# Designing a minibinder for a phage HNS binding protein

One valine stands out on the target, the HNS binding protein from Caudoviricetes: side chains from two helices of a 92-residue minibinder meet over it. Nothing here was tested at the bench, and all structures and binding outcomes are computed.

Target sequence: MVKLGWIVTKGKETMSKYTKVFDLKTRIKVSQEIPDEELETIVNGLIEAVKDESDPKKQHEAKYLLASAVTRGVDGLFEAILHIAFRKMFREEGGEVFGFYYGDDVTVSPPQLVFKR

Starting binder: SLEDLLNPEEKVEFERLSNEMGFENLDAAMALEDAAPPGATQAELNRDLETAFGEIFDRVMEEARPYPALRAALRERGADMLAFAQRHFKVQ

This is the structural model for those sequences.
Amino acid sequence: MVKLGWIVTKGKETMSKYTKVFDLKTRIKVSQEIPDEELETIVNGLIEAVKDESDPKKQHEAKYLLASAVTRGVDGLFEAILHIAFRKMFREEGGEVFGFYYGDDVTVSPPQLVFKR
Amino acid sequence: SLEDLLNPEEKVEFERLSNEMGFENLDAAMALEDAAPPGATQAELNRDLETAFGEIFDRVMEEARPYPALRAALRERGADMLAFAQRHFKVQ
């Protein structure tokens, strides 16, 4: 005989899975000045890195940076540096920063930077 | 800058062709710097850069659509690329 003015169901709660994909949109302002002597040092380092066949990944990255500099000068160089830095930061740090909700089950794709010119 | 005067379609084409030209110019500049003999002068290298970048520019112009504003912007950008290369690629 059940005497309930209301019924309380007591059972094992089933696990609920929450899966969502979010796009992050933000705005970043960067201001930087560089002495011409330091710019020359950076560019010379990139030239040498393009020549160094012992590290093909570094060689490829240096070629991208140097091509960006040849194409658009110092502005092209800094945009390419920022592009690489932000993509690397999100790839290497993003899962740990955003993992608070479910720990290790967060994946962050590299951002696509859109430069305002 | 002449690229600021381009319409959106022209800007898309300009970005594509500028990147192509920039990579080809880089390859040429690296090859010329590497091939420069001992004792070559900077004036000689600068002349070789101008010649190579000019040949690359001519090939890019053959690919470019016949939009006068686009072609003028590409010529201005090519001159800036040459100036950058002449400043930063040195004889040994």
């Amino acid at each position: 005989m059940v005497k309930l003015g209301w019924i309380v169901t007591k059972g094992k709660e089933t696990m609920s899975k929450y899966t969502k994909v979010f796009d992050l949109k933000t705005r970043i302002k960067v201001s930087q000045e560089i002495p011409d002597e330091e710019l020359e040092t950076i560019v010379n380092g990139l030239i040498e890195a393009v020549k160094d066949e012992s590290d093909p990944k570094k060689q490829h990255e240096a070629k991208y940076l140097l091509a960006s500099a040849v194409t658009r000068g110092v502005d092209g160089l800094f945009e390419a540096i920022l592009h690489i830095a932000f993509r690397k930061m999100f790839r290497e740090e993003g899962g740990e920063v955003f993992g608070f909700y479910y720990g290790d089950d967060v994946t962050v794709s590299p951002p696509q930077l859109v430069f305002k010119r | 800058s002449l690229e600021d005067l381009l319409n959106p379609e022209e800007k898309v084409e300009f970005e594509r062709l500028s990147n192509e030209m920039g990579f080809e110019n880089l390859d040429a500049a690296m090859a010329l710097e590497d091939a420069a003999p001992p004792g070559a002068t900077q004036a000689e290298l600068n002349r070789d850069l101008e010649t190579a970048f000019g040949e690359i520019f001519d090939r890019v112009m053959e690919e470019a659509r016949p939009y006068p504003a686009l072609r003028a912007a590409l010529r201005e950008r090519g001159a800036d690329m040459l100036a950058f290369a002449q400043r930063h690629f040195k004889v040994q």

That valine, Val70, belongs to a largely helical, hydrophobic patch that includes the target's Val43, Ile47 and Leu66. The binder covers it with helix 1, helix 3 and the loop that follows, with salt bridges around the rim. All mutations are in the binder, and each mutant is built from and compared with the running best, initially the starting design.

## Helix 1 and the residues across from it

What happens with arginine in place of Ser18, isoleucine in place of Leu26 and phenylalanine in place of Arg77?

Result: The mutant is predicted to bind far worse, with no reliable placement on the target. Leu26 normally rests against the target's Lys63, Leu66, Ala67 and Val70. Isoleucine branches nearer the backbone and may fit poorly, though the other mutations could contribute.

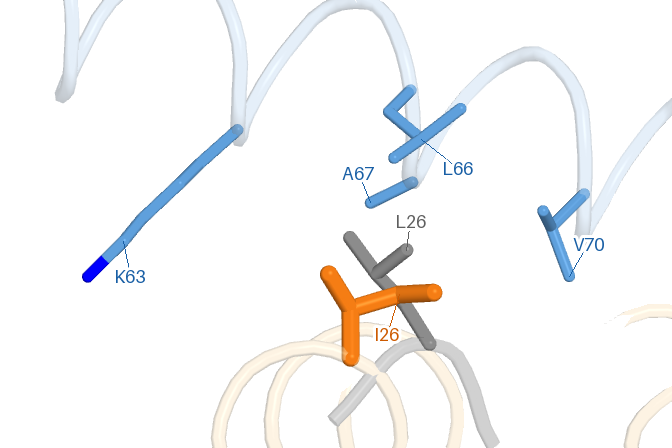
Isoleucine in place of Leu26 near Lys63, Leu66, Ala67 and Val70, with the old side chain gray, the new one orange and target residues blue. Throughout, dashed lines are the polar contacts of just the one model drawn; a bond that most other predictions lack is treated as absent in the text.

What about glutamine in place of Arg65 and phenylalanine in place of His88?

Result: The pair is predicted to be neutral, and the starting design stays. Loop position 65 makes no lasting contact either way. On helix 3, phenylalanine covers the target's Leu39, Glu40 and Val43 just as histidine does, suggesting that either ring fits.

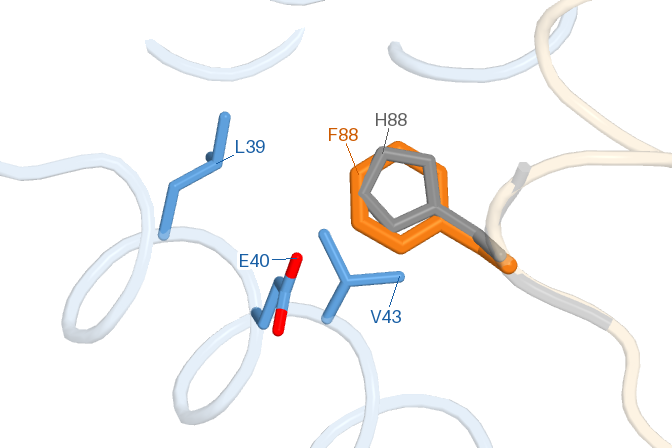
Phenylalanine in place of His88, with target Leu39, Glu40 and Val43.

How does the binder fare with valine in place of Leu26 and aspartate in place of Met30?

Result: These mutations are expected to reduce affinity sharply, and the complex becomes uncertain. Met30 lies against the target's Ile47, Val50 and Lys51. Aspartate would bring charge to a mostly greasy surface, while valine may fall short of leucine's partners.

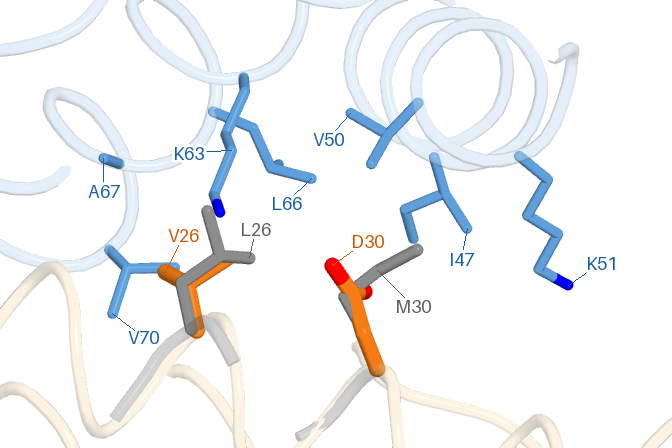
Aspartate in place of Met30 and valine in place of Leu26, overlaid on the earlier pose near target Ile47, Val50, Leu66 and Val70.

What follows from isoleucine in place of Met30 and phenylalanine in place of Arg77?

Result: The combination is predicted to diminish binding greatly, leaving no convincing pose. Isoleucine is hydrophobic but lacks methionine's flexible reach. Replacing Arg77 on helix 3 removes a like charge beside the target's Arg72, yet any benefit is hidden, and either mutation could be responsible.

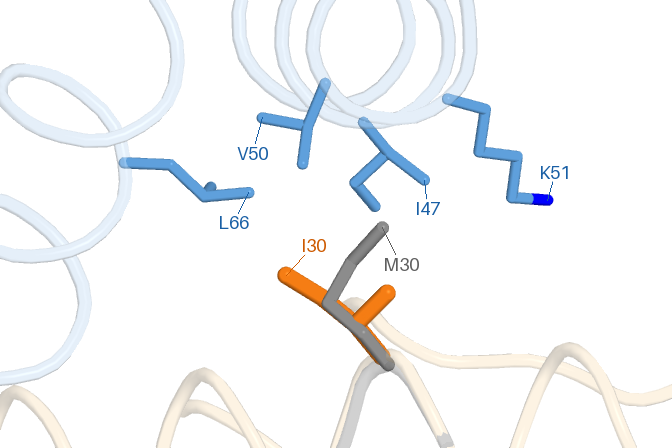
Isoleucine in place of Met30, overlaid on the earlier pose near target Ile47, Val50, Lys51 and Leu66.

What comes of aspartate in place of Gly22, methionine in place of Phe23 and isoleucine in place of Leu26?

Result: Binding is predicted to be much worse, with no dependable arrangement. Gly22 just grazes the target's Val70 and Thr71, and Phe23 leans on its Ala67. A side chain at 22 may crowd the helix away, although the Leu26 mutation is again a suspect.

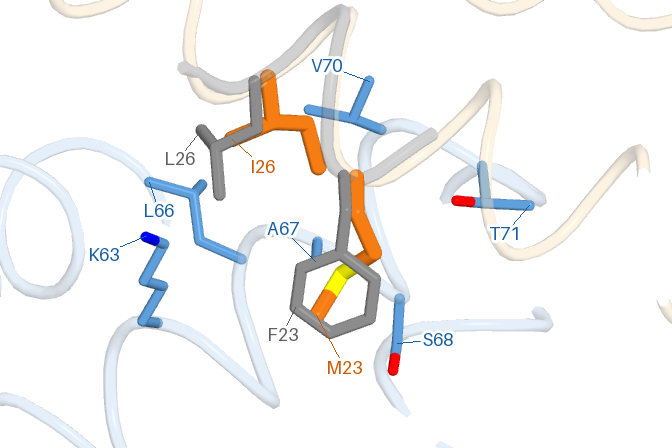
Isoleucine in place of Leu26 and methionine in place of Phe23, overlaid on the earlier pose near target Leu66, Ala67 and Val70.

## Helix 3 and the charged rim

What is the effect of glutamine in place of Gly22, tryptophan in place of Arg77 and tryptophan in place of Phe84?

Result: The trio is predicted to be strongly deleterious, and its position cannot be settled. Phe84 covers the target's Ala69, Val70 and Gly73. All three mutations add bulk, so crowding is plausible, but its location is unknown.

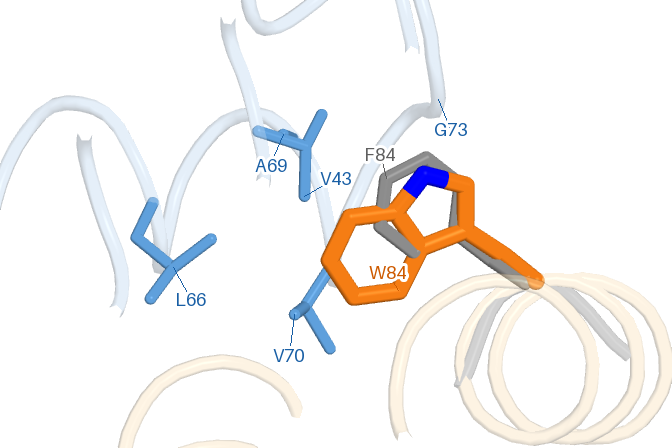
Tryptophan in place of Phe84, overlaid on the earlier pose near target Val43, Ala69, Val70 and Gly73.

And tryptophan in place of Phe84 with tyrosine in place of Arg87?

Result: This mutant is predicted to bind about as well, so the running best is unchanged. Trp84 keeps phenylalanine's partners and also reaches the target's Val43. Tyr87 trades a salt bridge to the target's Asp36 for packing and a hydrogen bond with its Glu40, which His88 no longer touches. Gains and losses may cancel.

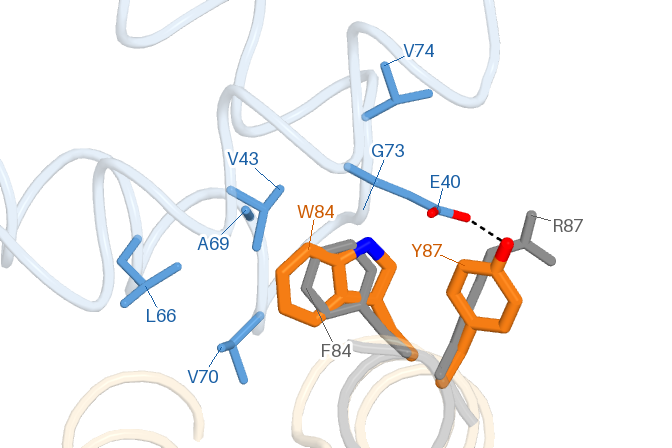
Tryptophan in place of Phe84 and tyrosine in place of Arg87, with target Glu40, Val43, Ala69 and Val70.

What do methionine in place of Glu15, histidine in place of Gly22 and isoleucine in place of His88 do?

Result: They are expected to reduce affinity severely, and no trustworthy complex emerges. Methionine cannot keep Glu15's salt bridge to the target's Arg117. Position 22 again gains bulk and position 88 loses its ring, so several explanations remain open.

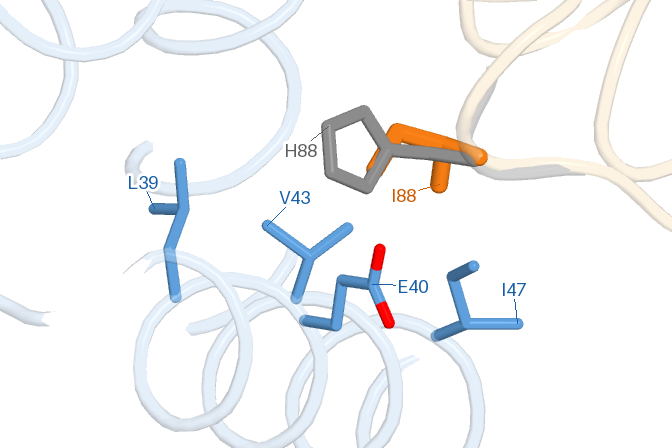
Isoleucine in place of His88, overlaid on the earlier pose near target Leu39, Glu40 and Val43.

How about aspartate in place of Glu15, methionine in place of Arg77 and alanine in place of Phe84?

Result: The set is predicted to be highly deleterious, with docking left unresolved. Alanine probably leaves a gap over the target's Ala69, Val70 and Gly73. Aspartate keeps the charge at 15 but may be too short for the target's Arg117.

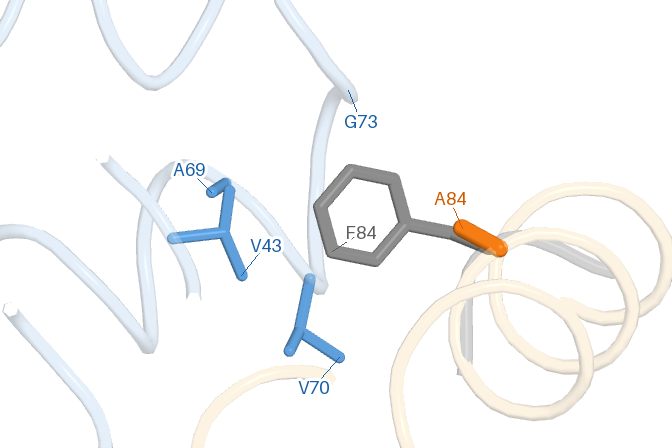
Alanine in place of Phe84, overlaid on the earlier pose near target Val43, Ala69, Val70 and Gly73.

## The helix ends and the C-terminal loop

What happens with leucine in place of Glu33 and phenylalanine in place of His88?

Result: The pair is predicted to boost binding and becomes the running best. On helix 1, Leu33 gives up a salt bridge with the target's Lys51 and settles against its Ile47. Phe88 keeps histidine's partners, while the binder's Phe89, already on Ile47, gains the target's Leu66 and Val70. Phe88 appeared earlier in a neutral mutant, which points to Leu33 or the pairing, perhaps through broader hydrophobic cover.

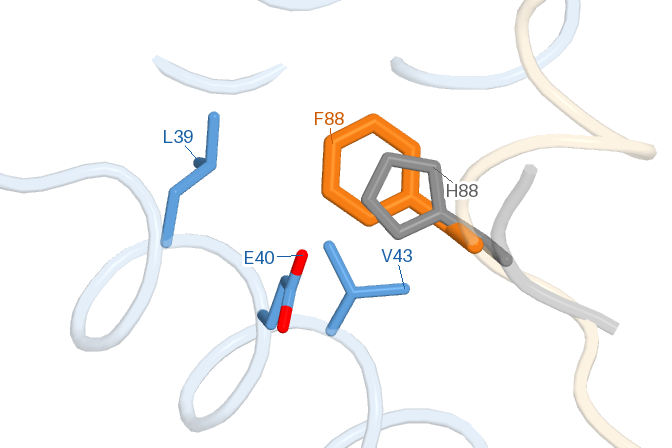
Phenylalanine in place of His88, beside target Leu39, Glu40 and Val43.

What follows from isoleucine in place of Met81, valine in place of Phe84 and histidine in place of Arg87?

Result: This mutant is predicted to bind much worse. Ile81 adds the target's Val70 to methionine's contact with Thr71, but Val84 retains only Gly73, and His87 loses the bridge to Asp36. The binder's Asp27 also loses its bridge to the target's Lys63. Thinner packing and fewer charge pairs probably both matter.

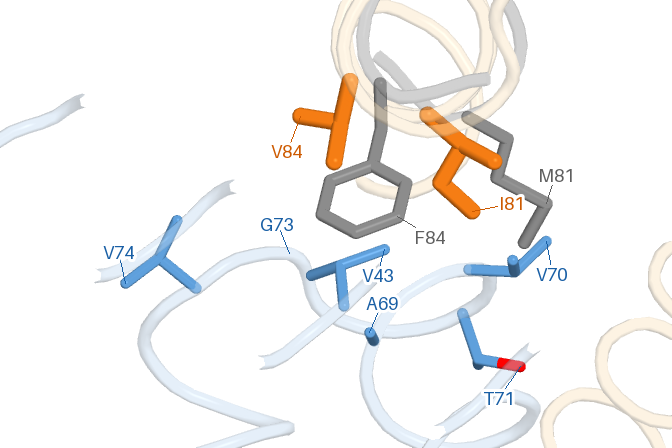
Valine in place of Phe84 and isoleucine in place of Met81, with target Ala69, Val70, Thr71 and Gly73.

What about leucine in place of Asn19 and tyrosine in place of Phe89?

Result: A large drop in affinity is predicted, with no credible pose. Asn19 only brushes the target's Thr71, whereas Phe89 nestles among its Ile47, Leu66 and Val70. A hydroxyl may be unwelcome in such nonpolar surroundings, though Leu19 cannot be cleared.

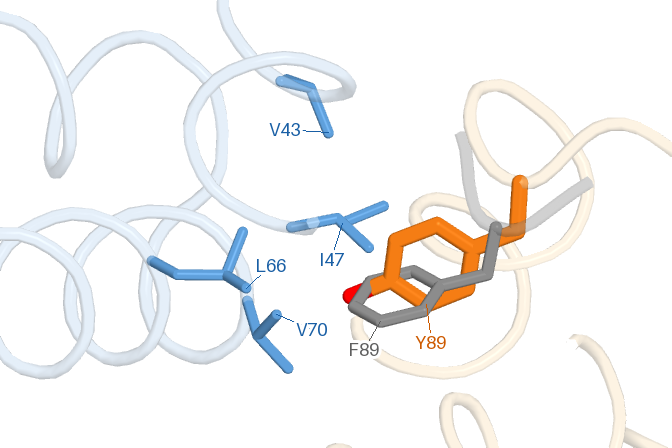
Tyrosine in place of Phe89, with target Val43, Ile47, Leu66 and Val70.

How does the binder fare with asparagine in place of Ser18 and leucine in place of Phe89?

Result: These mutations are predicted to diminish binding. Position 18 skims the target's Thr71 before and after. Leu89 scarcely reaches the target's Val43 and Ile47 and loses Leu66 and Val70, suggesting that it underfills the space, despite new contacts from binder residues 87 and 88 to the target's Asp36.

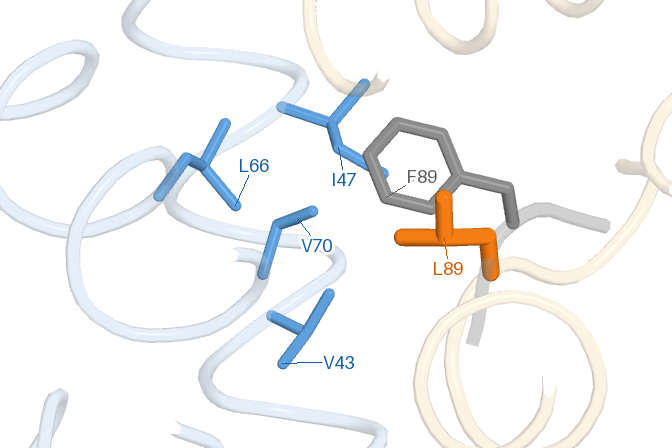
Leucine in place of Phe89, with target Val43, Ile47, Leu66 and Val70.

## Around the target's Thr71 and Val43

What comes of glutamine in place of Phe23, glutamine in place of Met81 and tryptophan in place of Phe84?

Result: The trio is expected to enhance affinity, and all three mutations join the running best. Gln81 lies against the target's Val70 and Thr71 and hydrogen-bonds to the Thr71 backbone, which methionine did not. Trp84 again extends to the target's Val43, while Gln23 has looser contact with its Ala67 than phenylalanine had. The new bond and broader ring plausibly help, but neither is isolated.

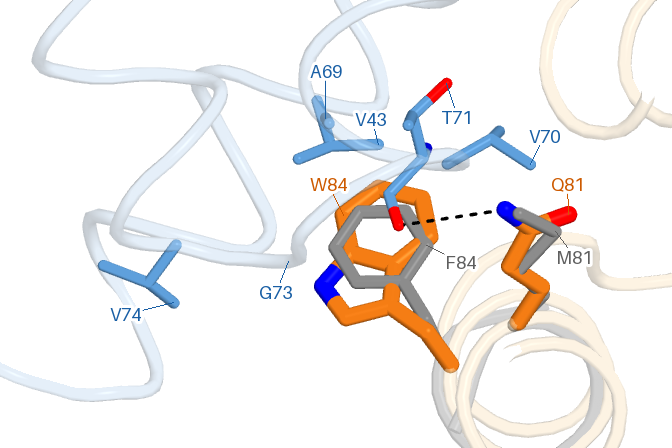
Tryptophan in place of Phe84 and glutamine in place of Met81, with target Val43, Val70, Thr71 and Gly73.

What is the effect of arginine in place of Ser18, phenylalanine in place of Gln81 and serine in place of Phe88?

Result: The mutant is predicted to bind far worse, and its placement is doubtful. Phenylalanine cannot make Gln81's hydrogen bond, and serine would probably uncover the target's Leu39 and Val43. Arg18 could also crowd the target's Thr71.

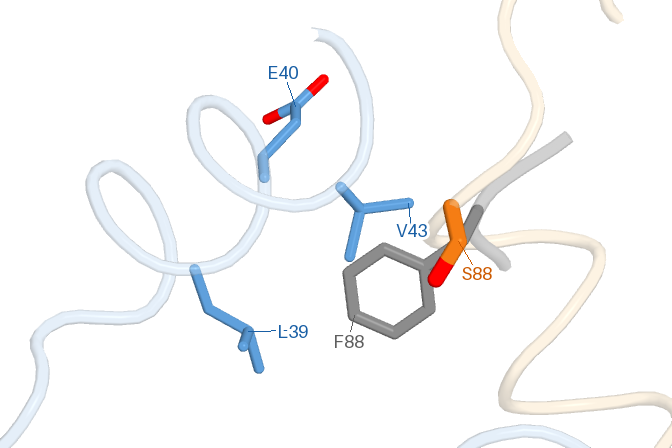
Serine in place of Phe88, with target Leu39, Glu40 and Val43.

And asparagine in place of Ser18, glutamate in place of Gln81 and methionine in place of Phe88?

Result: The combination is predicted to be deleterious. Glu81 keeps its packing but loses the bond to the target's Thr71 backbone, presumably because carboxylate cannot donate one. Asn18 now bonds to that backbone, and Met88 keeps phenylalanine's partners. However, the binder's Glu15 parts from the target's Arg117, and Leu26 from its Lys63, hinting that helix 1 shifts.

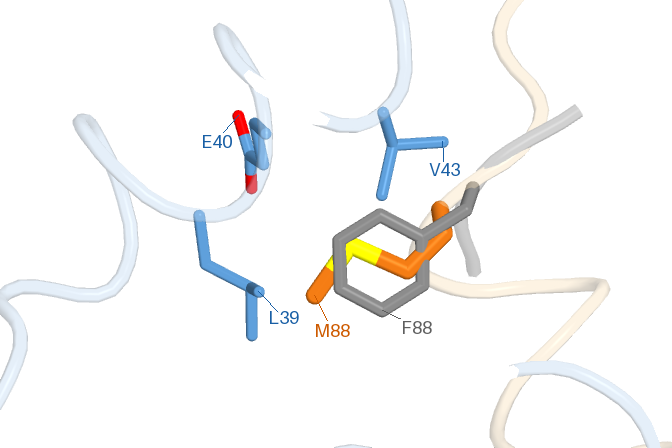
Methionine in place of Phe88, with target Leu39, Glu40 and Val43.

What do lysine in place of Arg87 and tyrosine in place of Phe89 do?

Result: They are expected to reduce affinity. Lys87 preserves the salt bridge to the target's Asp36. Tyr89 keeps the target's Ile47 but swaps Val70 for Val43, while the binder's Leu26 loses Val70 and Met30 loses the target's Lys51. Tyrosine, present in both predicted losses that carry it, is the likelier cause, perhaps by displacing neighbouring packing.

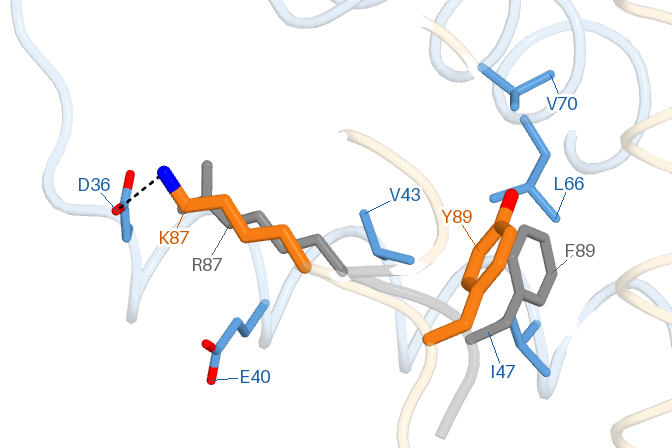
Tyrosine in place of Phe89 and lysine in place of Arg87, with target Asp36, Val43, Ile47 and Val70.

## The whole interface

The overall best carries Gln23, Leu33, Gln81, Trp84 and Phe88. It is predicted to bind far better than the start, with a confidently modelled interface.

Final binder: SLEDLLNPEEKVEFERLSNEMGQENLDAAMALLDAAPPGATQAELNRDLETAFGEIFDRVMEEARPYPALRAALRERGADQLAWAQRFFKVQ

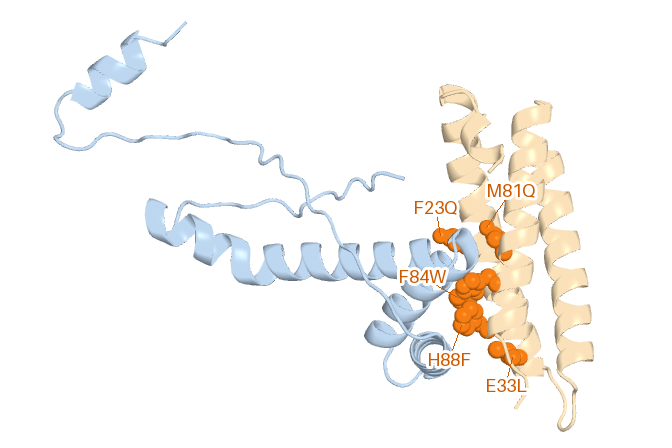
The final complex, with the target pale blue, the binder pale orange and side chains that differ from the start as orange spheres.

The predictions favor close hydrophobic cover of the target's Val43, Ile47, Leu66 and Val70. Binder helix 1 supplies leucine at 26 and flexible methionine at 30. Across from them, the models prefer a large aromatic at 84, a ring at 88 and phenylalanine at 89. Leucine at 33 accompanies a predicted gain, although its Ile47 contact is not evident in the final model.

At the rim, the predictions favor a hydrogen-bond donor at 81 for the target's Thr71 backbone, with Glu15 and Arg87 pairing with the target's Arg117 and Asp36.

They disfavor side chains at 22, beta-branching at 26 or 30, charge at 30, small residues at 84 or 88, tyrosine or leucine at 89, and hydrophobic replacements for Arg77. Every mutant combines mutations, so these remain inferences about individual positions.